Researcher: This site on a GFA family protein from Mesorhizobium mixes greasy methionines, charged side chains and a glycine loop that offers only backbone. How does a minibinder meet all three?

Target sequence: MAHDPIDTLGKATRHNMLVKAECSCGNVRYCRSADLMMVYGGGVDPLKLKFDCSRCKPTVKITLIEVHPEHLPKRLMIHKPMKIDGKIHWHTERFRG

Starting binder, 63 residues: MKKISDATKEEIIEAFKQQPNYPKIKDVIEDAQGLPDEEFKKEIRNVYKILKKGGFVDDIFKD

Here is the predicted structure of the unmutated complex.
């Protein structure tokens, strides 16, 4: 009966979820929900985030992914946003769990 | 300092409120407040682990 949809970055963080952004051009990026929360706020719906793609711009599909090591790429890279001087800069680091 | 299991719900919330990043994490703490105390502590322990690993909070609990 009580379904608690994961419709905020705070909830996604609590469930330790990754945010997967798939561009129509085939680029796929993974972000930690906690990293996104620290930039966008915990009240923001992760499915409504805007991810720019340098190649195809308009279409990004966003999904929430539970962390299951057997279902994730072995050497997964995480894209981490950082807000510097009011602008968001993106960095890559290896996902370690 | 205490383990989360040894602290009251109120002590846990106050400790997070004193963190510099509390404005960014308050929603996740407030979302858990509606849970019974033992479920709150279990969820907060998971959140604390995640936030500490990211460097977003200080070492405020023994966990």

Modeller: Every structure and change in binding here is computed, not measured. Initially, binder N21, K24, I25 and F56 gather around target M38, while binder V28, E43 and V47 meet target R14. Each candidate modifies the baseline, the best design so far. Residues are the binder's unless I assign them to the target.

Researcher: What does K24->L + F56->M do?

Modeller: It is predicted to be neutral, so the baseline stays. L24 still touches target M38 and adds a backbone hydrogen bond to target G42. M56 covers target A34, D35 and M38 as phenylalanine does, suggesting that a flexible hydrophobe can substitute for the ring.

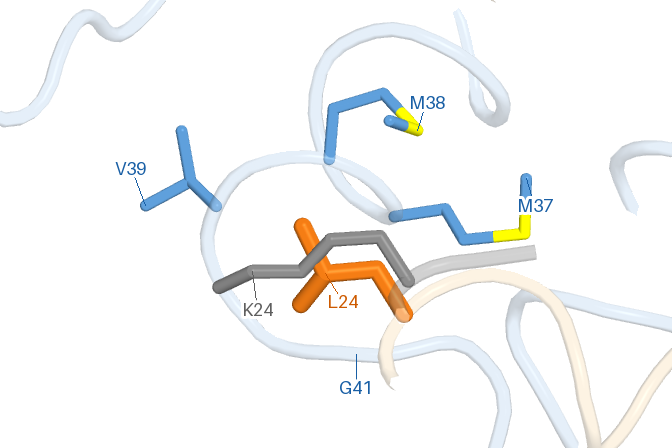
K24->L near target M37, M38, V39 and G41, with the old side chain gray, the new one orange and target residues blue. Throughout, dashed lines are the polar contacts of just the one model drawn; the discussion ignores those that don't recur across predictions.

Researcher: And E43->D + F56->Y?

Modeller: This pair is predicted to be beneficial and becomes the baseline. The shorter D43 keeps the salt bridge to target R14. Y56 preserves the ring's packing and adds a hydrogen bond to target D35, while V28 and N46 gain hydrogen bonds with target R14. Tyrosine's hydroxyl plausibly helps, though neither change is isolated.

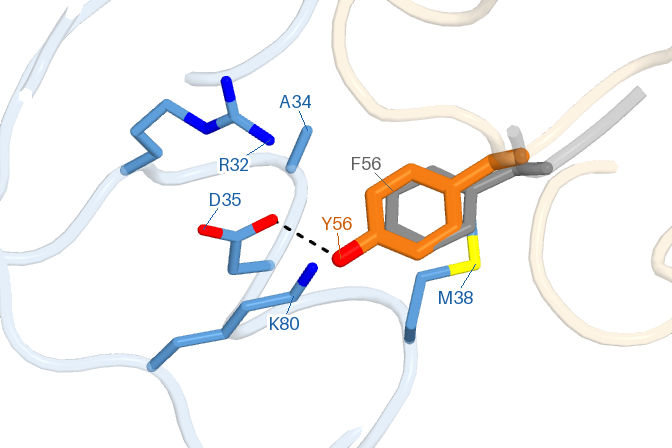
F56->Y beside target R32, A34, D35, M38 and K80.

Researcher: How about V28->S + V47->S + I50->Q?

Modeller: That is predicted to be severely damaging. In the baseline, both valines lie against target R14, and I50 against target T13 and N16. With polar replacements the binder has no reliable placement, probably because it loses nonpolar packing surface.

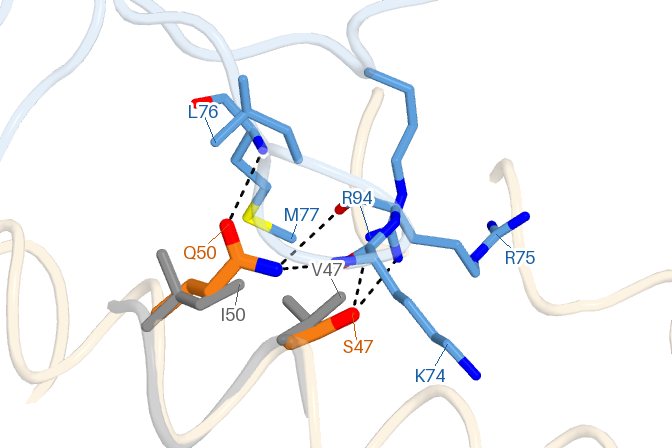
I50->Q and V47->S near target K74, R75, L76, M77 and R94, with the old binder overlaid on the new pose.

Researcher: What happens with K24->L + V47->E?

Modeller: It is predicted to be strongly deleterious, and the binding geometry becomes uncertain. Since L24 is tolerated in an earlier candidate, suspicion falls on E47. Valine rests against target R14, and a carboxylate may be costly to bury there, even beside arginine.

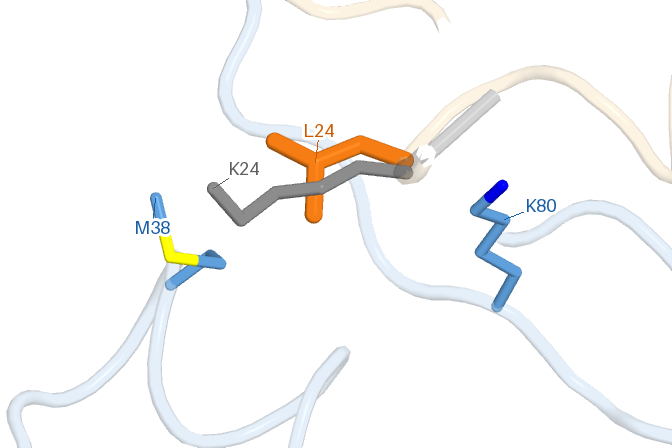
K24->L near target M38 and K80, with the old binder overlaid on the new pose.

Researcher: And D27->H + V28->Q?

Modeller: These changes are predicted to be very damaging, leaving no trustworthy pose. D27 normally hydrogen-bonds to the backbone of target G43, and V28 nestles among target G10, R14 and M37. Histidine may suit the loop poorly, or glutamine may be too long and polar.

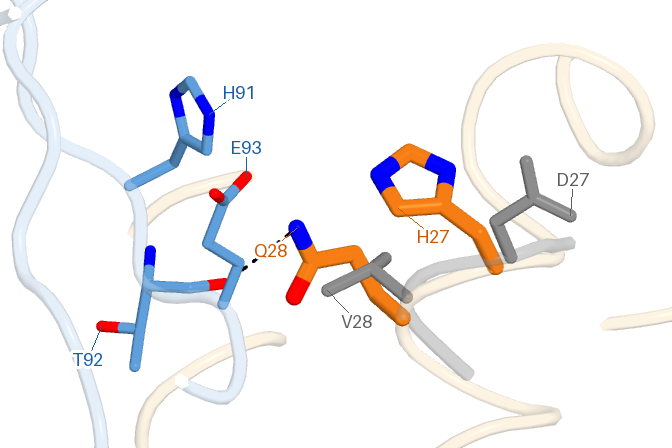
V28->Q and D27->H near target H91, T92 and E93, with the old binder overlaid on the new pose.

Researcher: What of D43->E + K53->Q + Y56->T?

Modeller: The trio is predicted to be highly deleterious, with unreliable docking. E43 merely restores the starting residue, and K53 only grazes the target. The likeliest cause is that threonine cannot cover target A34, D35 and M38 as tyrosine does.

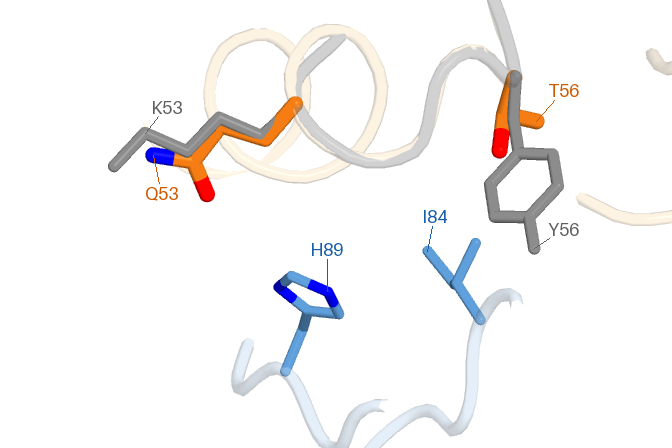
Y56->T and K53->Q near target I84 and H89, with the old binder overlaid on the new pose.

Researcher: How does D31->N + V47->F + K53->L fare?

Modeller: It is predicted to be damaging, though less drastically. F47 reaches beyond target R14 to target T13 and M37, but I25 loses target M38 and V28 loses its backbone hydrogen bond. Positions 31 and 53 give up faint contacts. The larger ring may displace its neighbours.

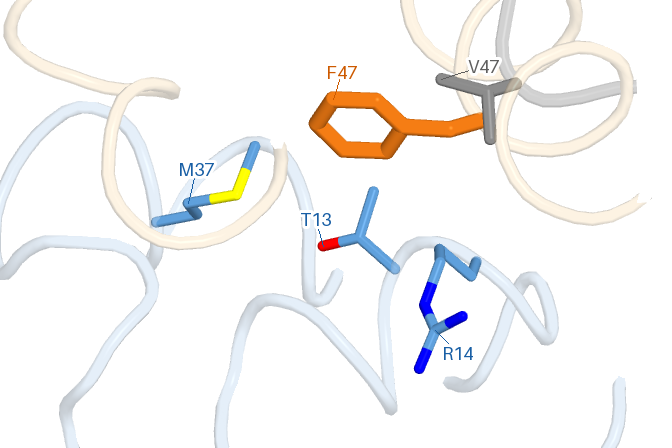
V47->F beside target T13, R14 and M37.

Researcher: And V28->E + L51->T?

Modeller: This candidate is predicted to be severely deleterious, and its placement is unresolved. It puts a charge where valine meets target G10, R14 and M37, and shortens a leucine that brushes target M37. Burying glutamate probably costs more than the nearby arginine repays.

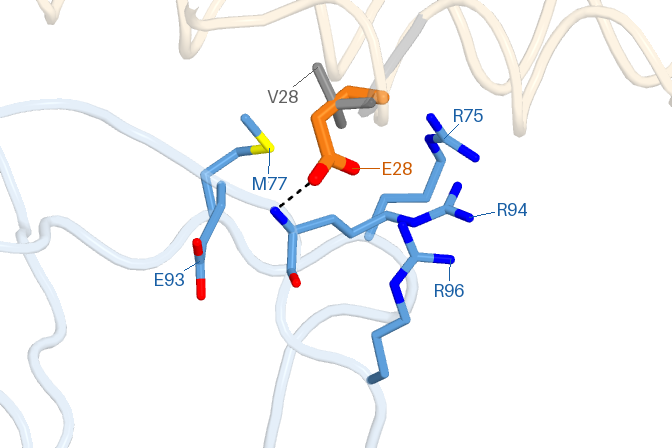
V28->E near target R75, M77, E93, R94 and R96, with the old binder overlaid on the new pose.

Researcher: What about I25->F + I50->Y + G54->D?

Modeller: Together they are predicted to be very damaging. Aromatic rings replace isoleucines that touch target M38, T13 and N16, and aspartate replaces a glycine skirting target K80. Crowding is plausible, but there is no dependable pose to show it.

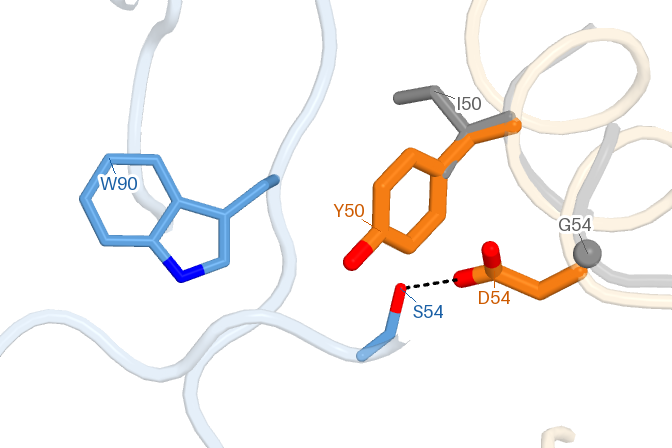
I50->Y and G54->D near target S54 and W90, with the old binder overlaid on the new pose.

Researcher: And I25->M + L51->K + Y56->I?

Modeller: That combination is predicted to be strongly deleterious, with no convincing complex. Both I25 and Y56 contact target M38 in the baseline. Isoleucine cannot supply tyrosine's hydrogen bond to target D35, and lysine introduces charge near target M37. Any of these could contribute.

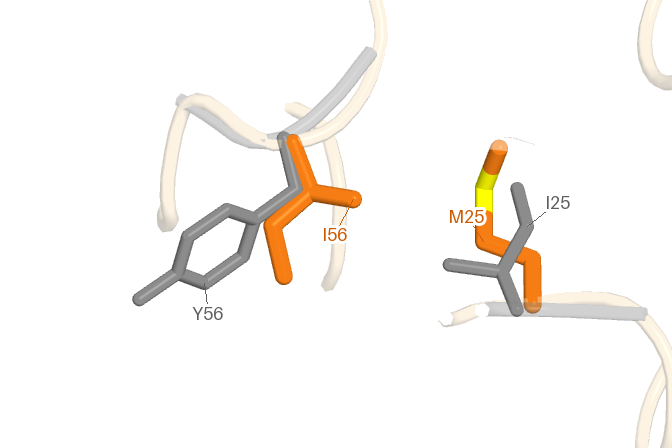
Y56->I and I25->M, with the old binder overlaid on the new pose and no target residue close enough to draw.

Researcher: What does I25->V + D27->G + Y56->Q give?

Modeller: It is predicted to be highly damaging, and the pose is doubtful. All three side chains shrink, which presumably thins the packing around target M38 and loosens the hold on target G42 and G43.

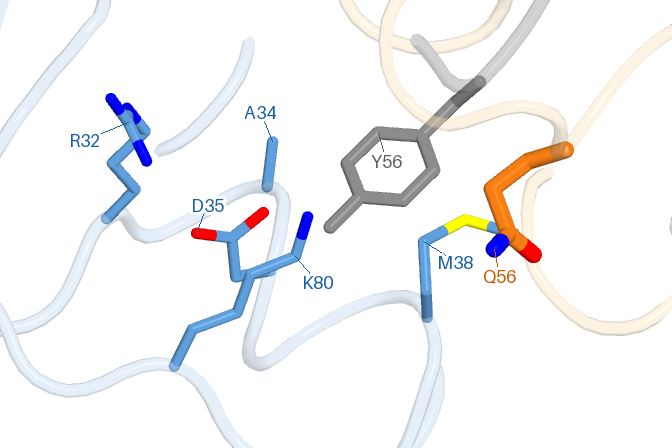
Y56->Q beside target R32, A34, D35, M38 and K80.

Researcher: How about T8->S + A32->L + D43->E?

Modeller: This set is predicted to be advantageous, and all three changes carry forward. Where alanine only skims target R14, L32 rests against it. Position 43 loses its salt bridge, V28 loses its backbone hydrogen bond, and position 8 has no lasting contact either way. Leucine's added packing may outweigh those losses.

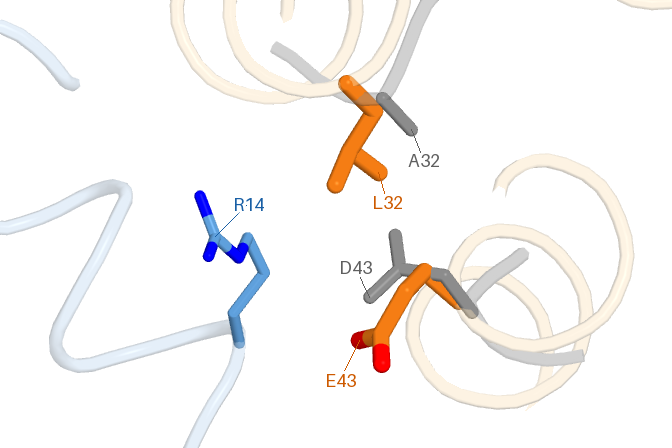
D43->E and A32->L beside target R14.

Researcher: And V28->Y + N46->I + G54->L?

Modeller: They are predicted to be severely damaging, with no settled arrangement. Tyrosine may overfill valine's space among target G10, R14 and M37, and isoleucine's side chain cannot replace the hydrogen bond from N46 to the backbone of target R14. G54 has no stable contact to lose.

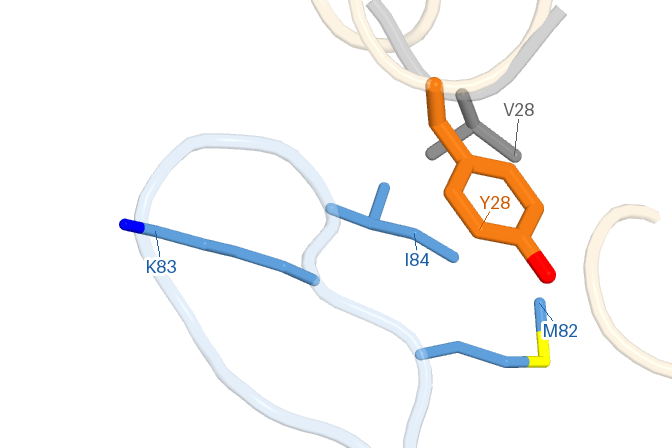
V28->Y near target M82, K83 and I84, with the old binder overlaid on the new pose.

Researcher: What about V28->Y + K52->R + V57->F?

Modeller: This too is predicted to be strongly deleterious. Of valine's partners, Y28 keeps only target G10. D27 releases the target's glycine loop and L32 leaves target R14, despite some gains elsewhere. Positions 52 and 57 have no lasting target contact, so tyrosine's bulk is the likely cause.

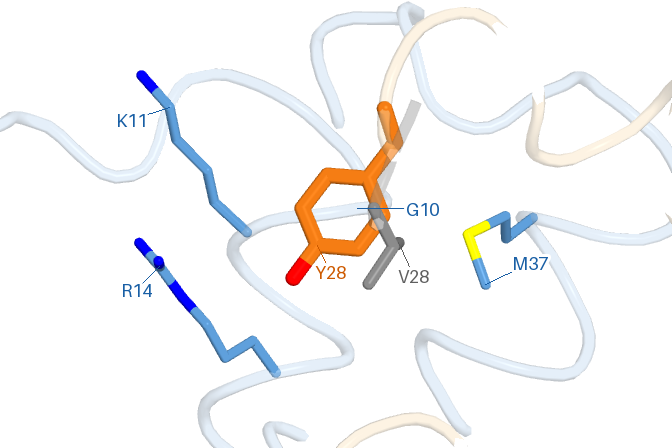
V28->Y beside target G10, K11, R14 and M37.

Researcher: And V28->Y + K49->R + G54->L?

Modeller: The candidate is predicted to be very damaging. The binder docks differently, with Y28 on target M82 and I84, L54 on target H89, and position 49 still unengaged. This again suggests that tyrosine fits valine's original niche poorly.

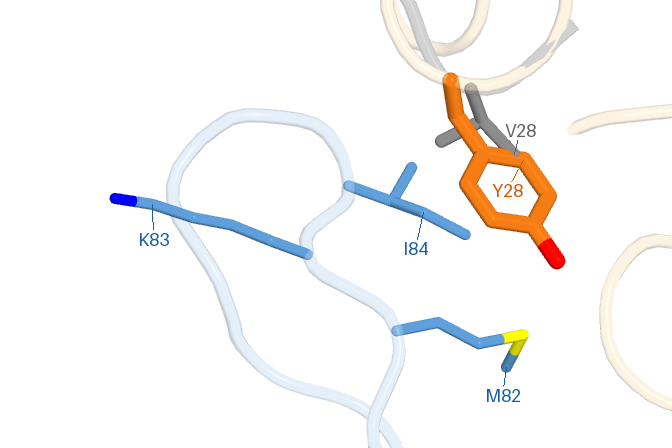
V28->Y near target M82, K83 and I84, with the old binder overlaid on the new pose.

Researcher: What happens with N46->Y + L51->Q?

Modeller: The pair is predicted to be highly deleterious, and no pose is credible. A bulky ring replaces the amide that bonds to the backbone of target R14, while a polar group replaces leucine near target M37. L51 might also support the binder's fold, which these contacts cannot establish.

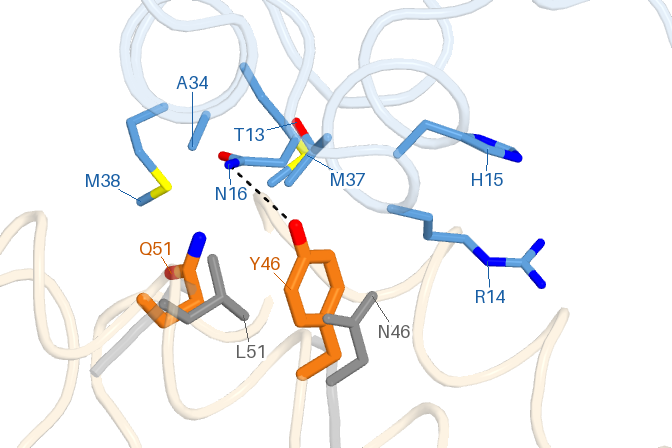
N46->Y and L51->Q near target T13, R14, N16, M37 and M38.

Researcher: And P23->D + K24->G + G54->L?

Modeller: It is predicted to be beneficial and becomes the baseline. L54 gains packing against target R32, so the earlier poor results with L54 more likely reflect its companions. G24 only brushes target M38, where lysine packs, and position 23 remains unengaged. D27 adds a hydrogen bond to the backbone of target G42, and D31 forms a salt bridge with target R14. Their helix may settle differently, but no single change can take the credit.

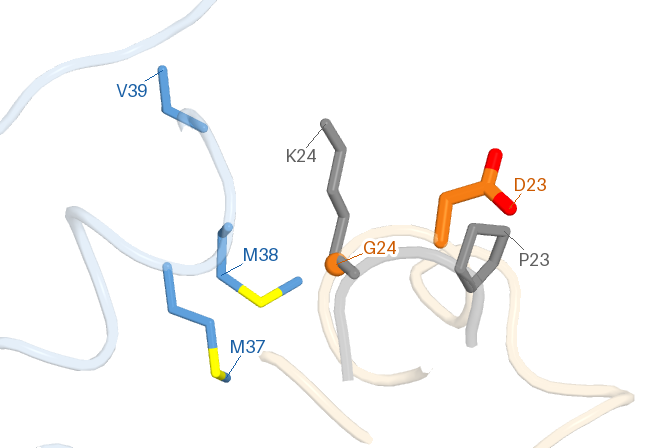
K24->G and P23->D near target M37, M38 and V39.

Researcher: Which design comes out best overall?

Modeller: That one, with predicted binding far better than the start. It carries T8->S + P23->D + K24->G + A32->L + G54->L + F56->Y, and its interface is modelled with confidence.

Final sequence: MKKISDASKEEIIEAFKQQPNYDGIKDVIEDLQGLPDEEFKKEIRNVYKILKKLGYVDDIFKD

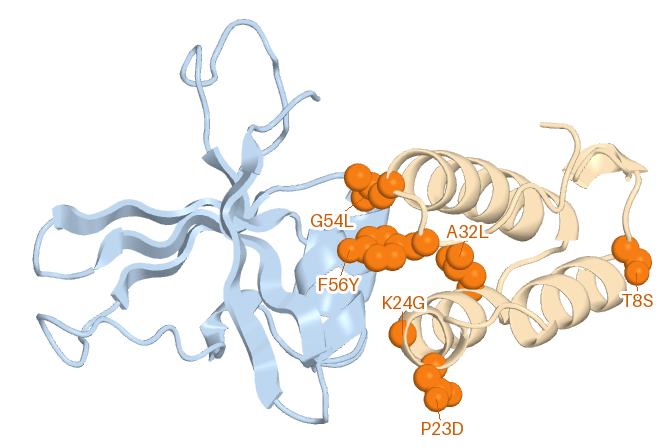
The whole final complex, with the target pale blue, the binder pale orange and side chains that differ from the start as orange spheres.

Researcher: So what does this target want from a binder?

Modeller: The predictions favor surrounding target R14 with aliphatic packing from V28, L32 and V47, salt bridges from D31 and E43, and a hydrogen bond from N46 to its backbone. D27 secures the target's glycine loop. N21, I25 and Y56 cover target M38, with the tyrosine also bonding to target D35, while hydrophobic I50 and L54 meet target N16 and R32 respectively.

They disfavor polar or bulky residues at 28 and 47, polar ones at 51, smaller replacements such as threonine, isoleucine or glutamine at 56, and losing D27 or N46. Because the changes come in groups, these preferences are inferences. The broadest is to give the target's arginine nonpolar neighbours as well as acids, without trading that packing for more charge.